The target here is the HK97 gp10 family phage protein, and the binder is a 63-residue minibinder.

Target: MKVEMKLRGVDDVMRTLQSLPAEVVSKRGGPVKTALARGARYLRDRAKENLRATIAQSGDESTGLLVQNVIASRGKPPIGSKGERYLVRVRQKTYTRKGKEPVTTRKTAALKEHGSSHQPATPWLRPAVQQHGQRVIELVSADVVRQIEKVVAKARREGRL
Starting binder: MKKFVYAEDEEIEIGLIEPGPLNLFYLIFNGELIIIVPEGLSEEERKKYEKALEEYLKNEKEE

Here is the predicted structure of the unmutated complex.
Amino acid sequence: MKVEMKLRGVDDVMRTLQSLPAEVVSKRGGPVKTALARGARYLRDRAKENLRATIAQSGDESTGLLVQNVIASRGKPPIGSKGERYLVRVRQKTYTRKGKEPVTTRKTAALKEHGSSHQPATPWLRPAVQQHGQRVIELVSADVVRQIEKVVAKARREGRL
Amino acid sequence: MKKFVYAEDEEIEIGLIEPGPLNLFYLIFNGELIIIVPEGLSEEERKKYEKALEEYLKNEKEE
């Protein structure tokens, strides 16, 4: 089979994936998984940058603990699916101060993002999506193309295509 | 934006659905679909993809 990579957008990436034999692209670690992982880490880092900026403005030490627990992790694909999914989310950590109620990283994250009657919102995650979401699609698409090219080139060298 | 039930905490989900009934890239922020590919869909077409994506992700939850 011959693969021609004339990809200019996400639609082209999807058509390319559909045109390839499953045995060429369905390997442990596959191109889609690798590309999504990198895309998720990119979004994670942008969210962490935003969160650090709110710390600089407020000086809130608890926000520093939140930054440490913003993670990118692989989600399980739905049963019977060849899709991949990744999550940027907050690792739950509970911490207490002497004589005070427990606080969690997830509650702190929600409070910062949405605010309350006692604290104005300082969104950190939504701006990452708004400012970088389209770019992450482009980066993931380009990375998938590169990974497919590597798989095809290897298969050709080994005489399997 | 339609809210998806999957997000209970601060979260971004990105996904790419390879060969199947859905051929799309999506980004969901806190249960709200923000980006879906293919682009340039009519409102009716977008609703169809959103419903299909909701069904796709619902199977994950029922596990």

Everything below, structures and outcomes alike, is computed: a structure prediction model's view of the interface decided how each variant fared, and nothing was measured at the bench.

The first variant put leucine in place of Asn30, a loop residue on the binder. The starting design had no reliably predicted placement on the target, so there were no contacts to assign to Asn30. Predicted affinity decreased relative to the running best, which was still the starting design, so Asn30 stayed. The leucine variant had no dependable placement either. Swapping a polar side chain for a greasy one in a loop can cost solubility, but the contacts don't explain this result.

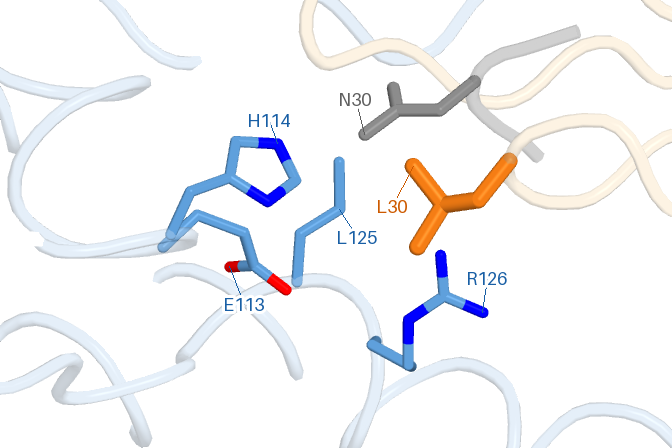
Leucine in place of binder Asn30, with target residues Glu113, His114, Leu125 and Arg126; the old side chain is gray, the new one orange and the target's residues blue. Only one of the repeated predictions is pictured each time, with dashes for its possible hydrogen bonds; the text goes by what most predictions agree on, which may be fewer bonds.

Next came tryptophan in place of Ile12, in the binder's first strand. Again, no contacts could be read for the isoleucine. With this substitution, predicted affinity diminished versus the running best, and Ile12 was kept. The complex remained unresolved, so the reason is a guess: tryptophan is much bulkier than isoleucine and may simply not have fitted.

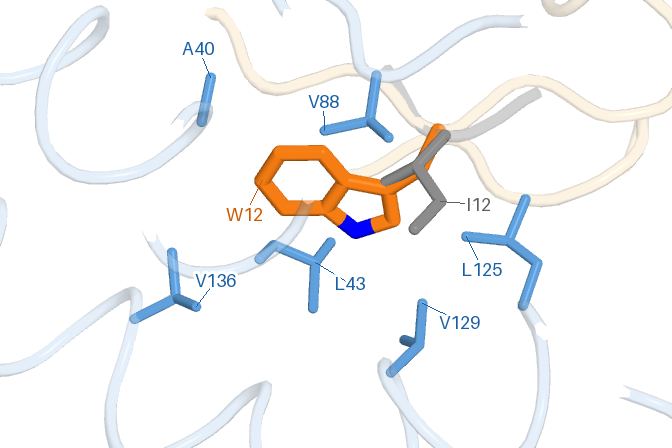
Tryptophan in place of binder Ile12, with target residues Leu43, Val88, Leu125 and Val129 among those drawn.

The third variant carried isoleucine in place of Leu24, in the second strand, another residue with no readable contacts beforehand. Predicted binding was preserved, at about the level of the running best, and the substitution was not carried forward. There was still no trustworthy placement. The two side chains are the same size and equally hydrophobic, which probably accounts for the small effect.

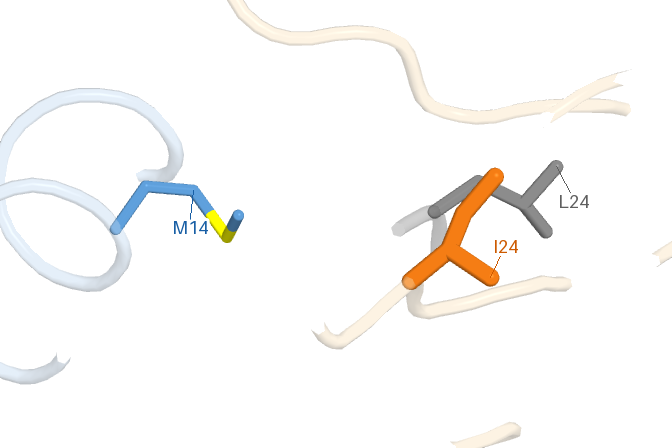
Isoleucine in place of binder Leu24, with target residue Met14.

Then tyrosine in place of Ile35, in the third strand, whose contacts were equally unknown. This variant behaved as an improved binder in the predictions and became the running best. Now contacts could be read: Tyr35 lay against Gly133 and Gln134 of the target, and its side chain hydrogen-bonded to the backbone of Gln134. Isoleucine's side chain cannot hydrogen-bond at all, so tyrosine's mix of aromatic surface and polar hydroxyl likely helped.

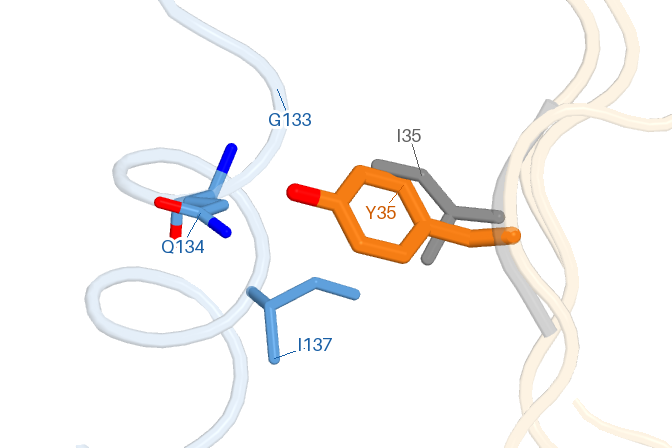
Tyrosine in place of binder Ile35, with target residues Gly133, Gln134 and Ile137.

With Tyr35 in place, the next substitution was histidine in place of Glu11, in the first strand, where the glutamate rested against the target's Arg89. Predicted affinity increased relative to the running best, and His11 was carried forward. His11 still rested against Arg89, so its own contacts don't explain the gain. Elsewhere, the binder's Tyr6 picked up contacts with Arg85 and Leu87 and a side-chain hydrogen bond to the backbone of Lys76. The binder's Glu10 moved off the target's Glu113, giving up a contact but also a clash of like charges, while Tyr56 lost its contact with Pro78. Those shifts may matter more than the histidine itself.

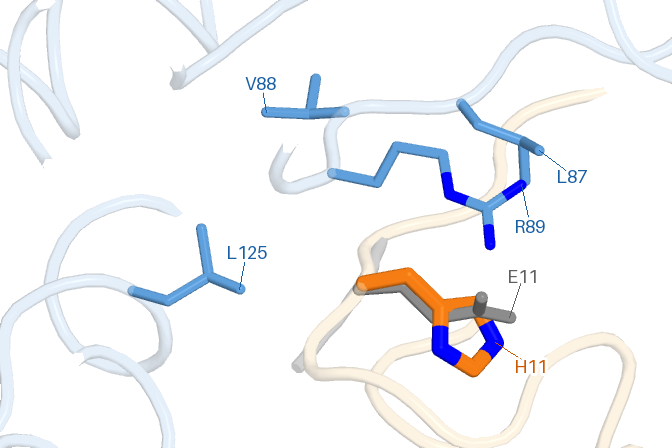
Histidine in place of binder Glu11, with target residues Leu87, Val88, Arg89 and Leu125.

Methionine in place of Glu18 followed, also in the first strand. The glutamate's only listed contact was a hydrogen bond from its backbone to the target's Ser81; its charged side chain had no partner. Predicted affinity improved over the running best, and Met18 was kept. The new side chain settled among Leu17, Val25 and Val32 of the target, while the backbone paired with that of Lys82. A flexible hydrophobic chain probably suits that greasy patch better than a charge would.

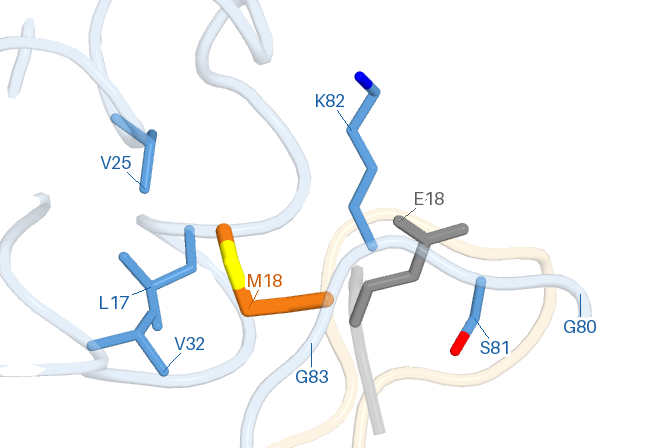
Methionine in place of binder Glu18, with target residues Leu17, Val25, Val32, Ser81 and Lys82 among those drawn.

Glutamine in place of Glu13 tested a charge directly. In the first strand, Glu13 lay along Arg85 and Leu87 of the target and formed a salt bridge with Arg85. Predicted binding was preserved, roughly level with the running best, so Glu13 stayed. Gln13 kept both neighbors and replaced the salt bridge with a hydrogen bond to Arg85, which may have made up for the lost charge. Away from the site, the binder's Leu27 gained contact with Val136, and Tyr35 hydrogen-bonded to the backbone of Gln130.

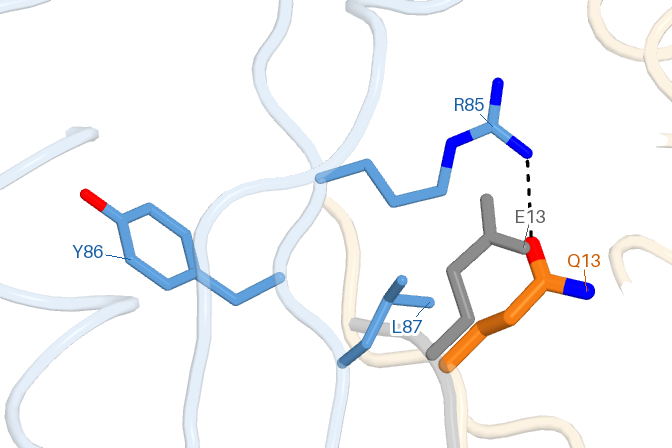
Glutamine in place of binder Glu13, with target residues Arg85, Tyr86 and Leu87.

The next variant had alanine in place of Ile36, in the third strand, a residue with no lasting contact with the target. It behaved as a badly compromised binder in the predictions, far below the running best, and was dropped. Ala36 made no lasting contact either. Val37 lost its contact with the target's Ile137, though Leu27 gained one there and the backbone of Met18 paired with Gly83. These changes don't account for so large a drop; perhaps the isoleucine's bulk supports the binder's own fold.

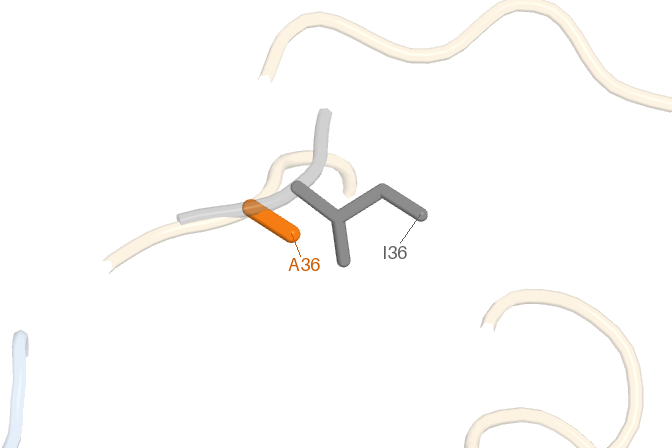
Alanine in place of binder Ile36, where no target residue is close enough to be drawn.

Glycine in place of Glu60 came next, in a loop near the binder's C-terminus. Glu60 touched the target's Ile79, hydrogen-bonded through its side chain to that residue's backbone, and formed a salt bridge with Arg85. Predicted affinity decreased greatly relative to the running best, and Glu60 was retained. Gly60 offered only a backbone hydrogen bond to Arg85. Tyr56 gained contacts with Pro78 and Ser81, but Ile17 lost its hold on Pro78. The likeliest cause is the loss of the negative side chain facing Arg85.

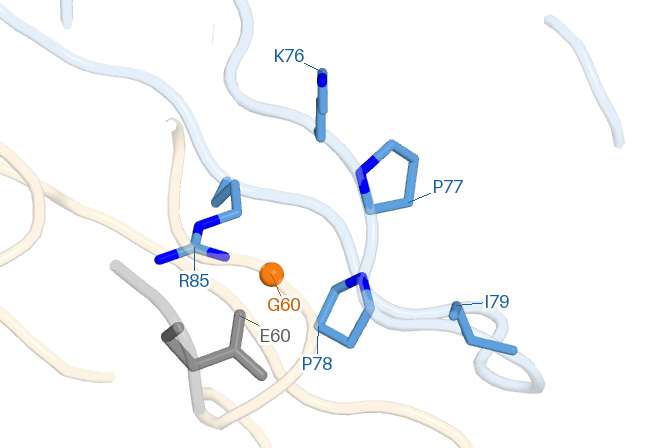
Glycine in place of binder Glu60, with target residues Lys76, Pro77, Pro78, Ile79 and Arg85.

Alanine in place of Asp9 probed another acid, in the loop ahead of the first strand. Asp9 formed salt bridges with Arg89 and Arg106 of the target and also lay against Arg106. Predicted affinity diminished versus the running best, a plain loss rather than a severe one, and Asp9 stayed. Ala9 still touched Arg106 but could not pair with either arginine's charge, which probably explains the drop.

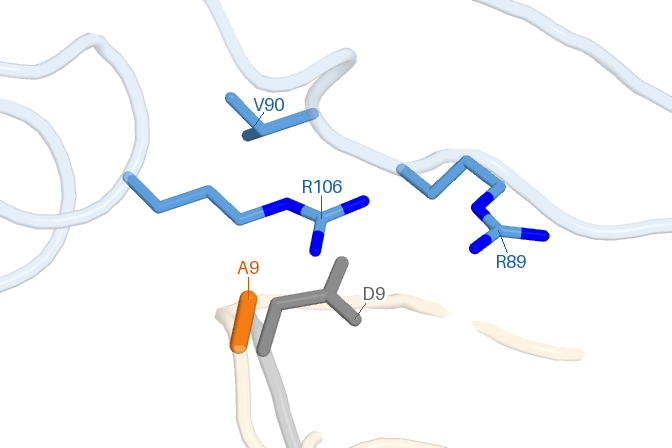
Alanine in place of binder Asp9, with target residues Arg89, Val90 and Arg106.

Threonine in place of Ile14 moved to the middle of the first strand. Ile14 sat against Leu36, Gly39, Ala40 and Tyr86 of the target, its backbone paired with that of Tyr86. Predicted binding was severely impaired, far below the running best, and the isoleucine was kept. No dependable placement survived, so no new contacts can be listed. Threonine is smaller and more polar, likely a poor match for this hydrophobic pocket.

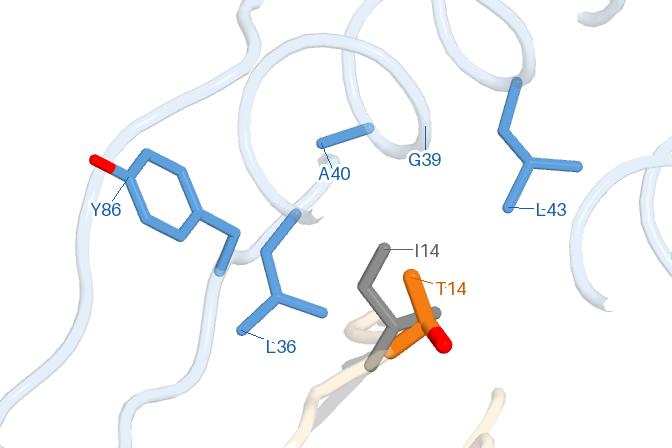
Threonine in place of binder Ile14, laid onto the earlier design's pose, with target residues Leu36, Gly39, Ala40, Leu43 and Tyr86.

Arginine in place of Phe25 changed the second strand, where the phenylalanine covered the target's Ile137 and Val140. The variant behaved as a strongly compromised binder in the predictions, far behind the running best, and was discarded. The model no longer placed it with any confidence. A positive charge has nothing to pair with in those two aliphatic side chains, which probably hurt.

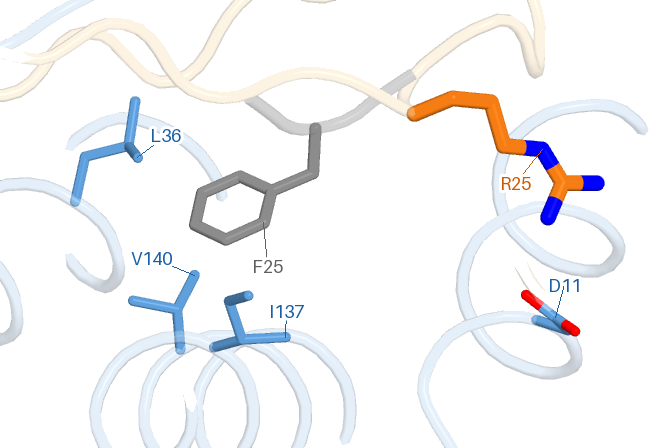
Arginine in place of binder Phe25, laid onto the earlier design's pose, with target residues Asp11, Leu36, Ile137 and Val140.

Glutamine in place of Leu27, in the same strand, was next. Leu27 rested on Val129 and Gly133 of the target. Predicted affinity decreased sharply relative to the running best, so Leu27 remained. The docked arrangement became unreliable, leaving no contacts to compare. Glutamine is similar in size to leucine, so its polarity is the more likely problem.

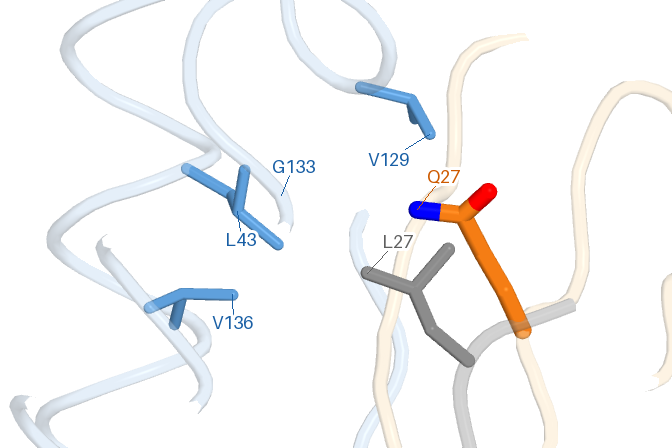
Glutamine in place of binder Leu27, laid onto the earlier design's pose, with target residues Leu43, Val129, Gly133 and Val136.

Arginine in place of Glu10 reversed a charge in the loop before the first strand. Glu10 lay against Ala109 and Ala110 of the target and hydrogen-bonded to His114. Predicted affinity fell far below that of the running best, and Glu10 was kept. Again the model gave no reliable placement. The reversal puts a positive charge in a region that includes the target's Arg85, so repulsion is a plausible cause.

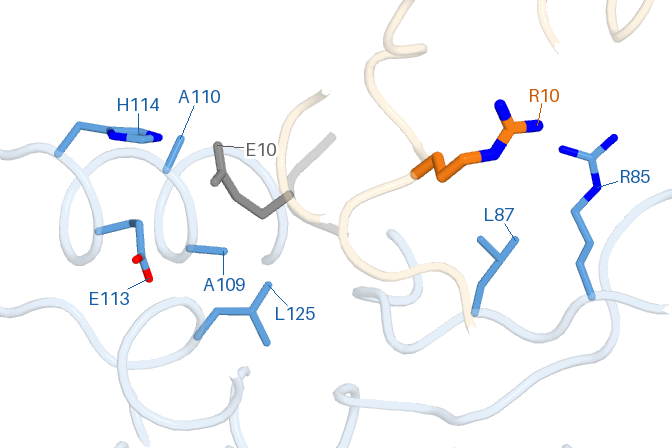
Arginine in place of binder Glu10, laid onto the earlier design's pose, with target residues Arg85, Ala109, Ala110 and His114 among those drawn.

Threonine in place of Phe25 returned to the residue covering Ile137 and Val140, this time without adding charge. Predicted binding was again severely impaired, far below the running best, and Phe25 stayed. No contacts could be trusted here either. Since threonine and arginine both fared badly, the shared loss of a large aromatic surface is the simplest explanation.

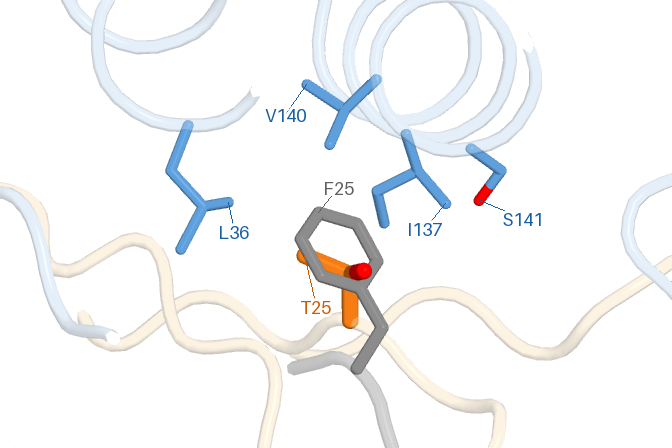
Threonine in place of binder Phe25, with target residues Leu36, Ile137, Val140 and Ser141.

Last came proline in place of Phe29, further along the second strand, where the phenylalanine touched Leu125, Arg126 and Val129 of the target. The variant behaved as a heavily compromised binder in the predictions, far below the running best, and was rejected. Pro29 kept no lasting contact, and the whole binder shifted: Leu33 and Ile34 reached the target's Val3, and Ile34 also Met5, while Tyr6, Glu10 and Tyr35 lost contacts with Arg85, Ala109 and Gly133. Proline tends to disrupt strands, which may be why the arrangement moved.

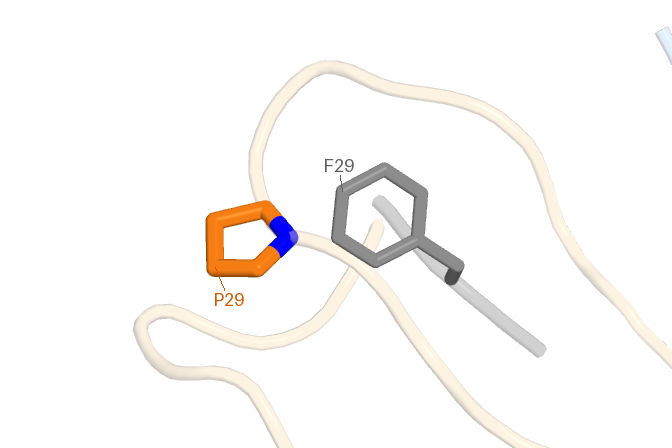
Proline in place of binder Phe29, with the old binder laid onto the new pose and no target residue close enough to be drawn.

The overall best is therefore the starting design with Tyr35, His11 and Met18, predicted to be far better than the start and now placed confidently on the target.

Final binder: MKKFVYAEDEHIEIGLIMPGPLNLFYLIFNGELIYIVPEGLSEEERKKYEKALEEYLKNEKEE

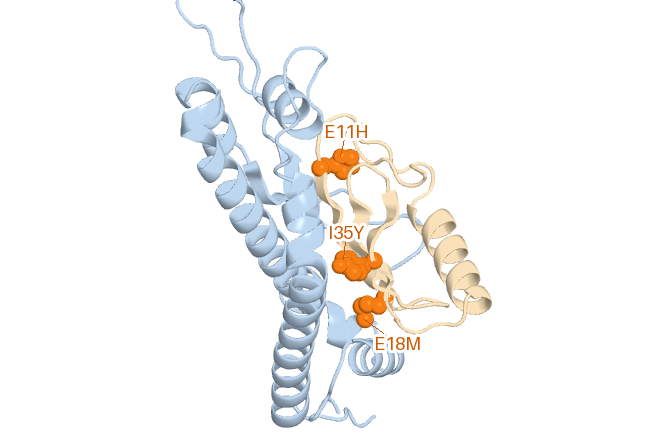
The whole final complex, with the target pale blue, the binder pale orange and the side chains that differ from the start as orange spheres.

So what does this target want? The predictions favor a hydrophobic face on the binder's strands. Keep Ile14 against Leu36, Ala40 and Tyr86, Phe25 over Ile137 and Val140, Leu27 on Val129, and Phe29 by Leu125 and Val129. Polar replacements at 14, 25 and 27 were heavily penalized, as was proline at 29. Methionine at 18 suits the patch formed by Leu17, Val25 and Val32. Bigger is not automatically better, though: tryptophan at 12 lost ground, albeit before the placement was clear. Tyrosine is favored at 35, near Gly133.

Around that face, the target's arginines favor acids on the binder. Asp9 answers Arg89 and Arg106, and Glu60 answers Arg85. Glu13 also pairs with Arg85, but glutamine did about as well, so a polar partner may be enough there. Avoid arginine at 10. Histidine at 11 is favored over glutamate, though the reason is unclear. Finally, leave Ile36 alone: it doesn't hold the target, yet trimming it to alanine was predicted to be very costly.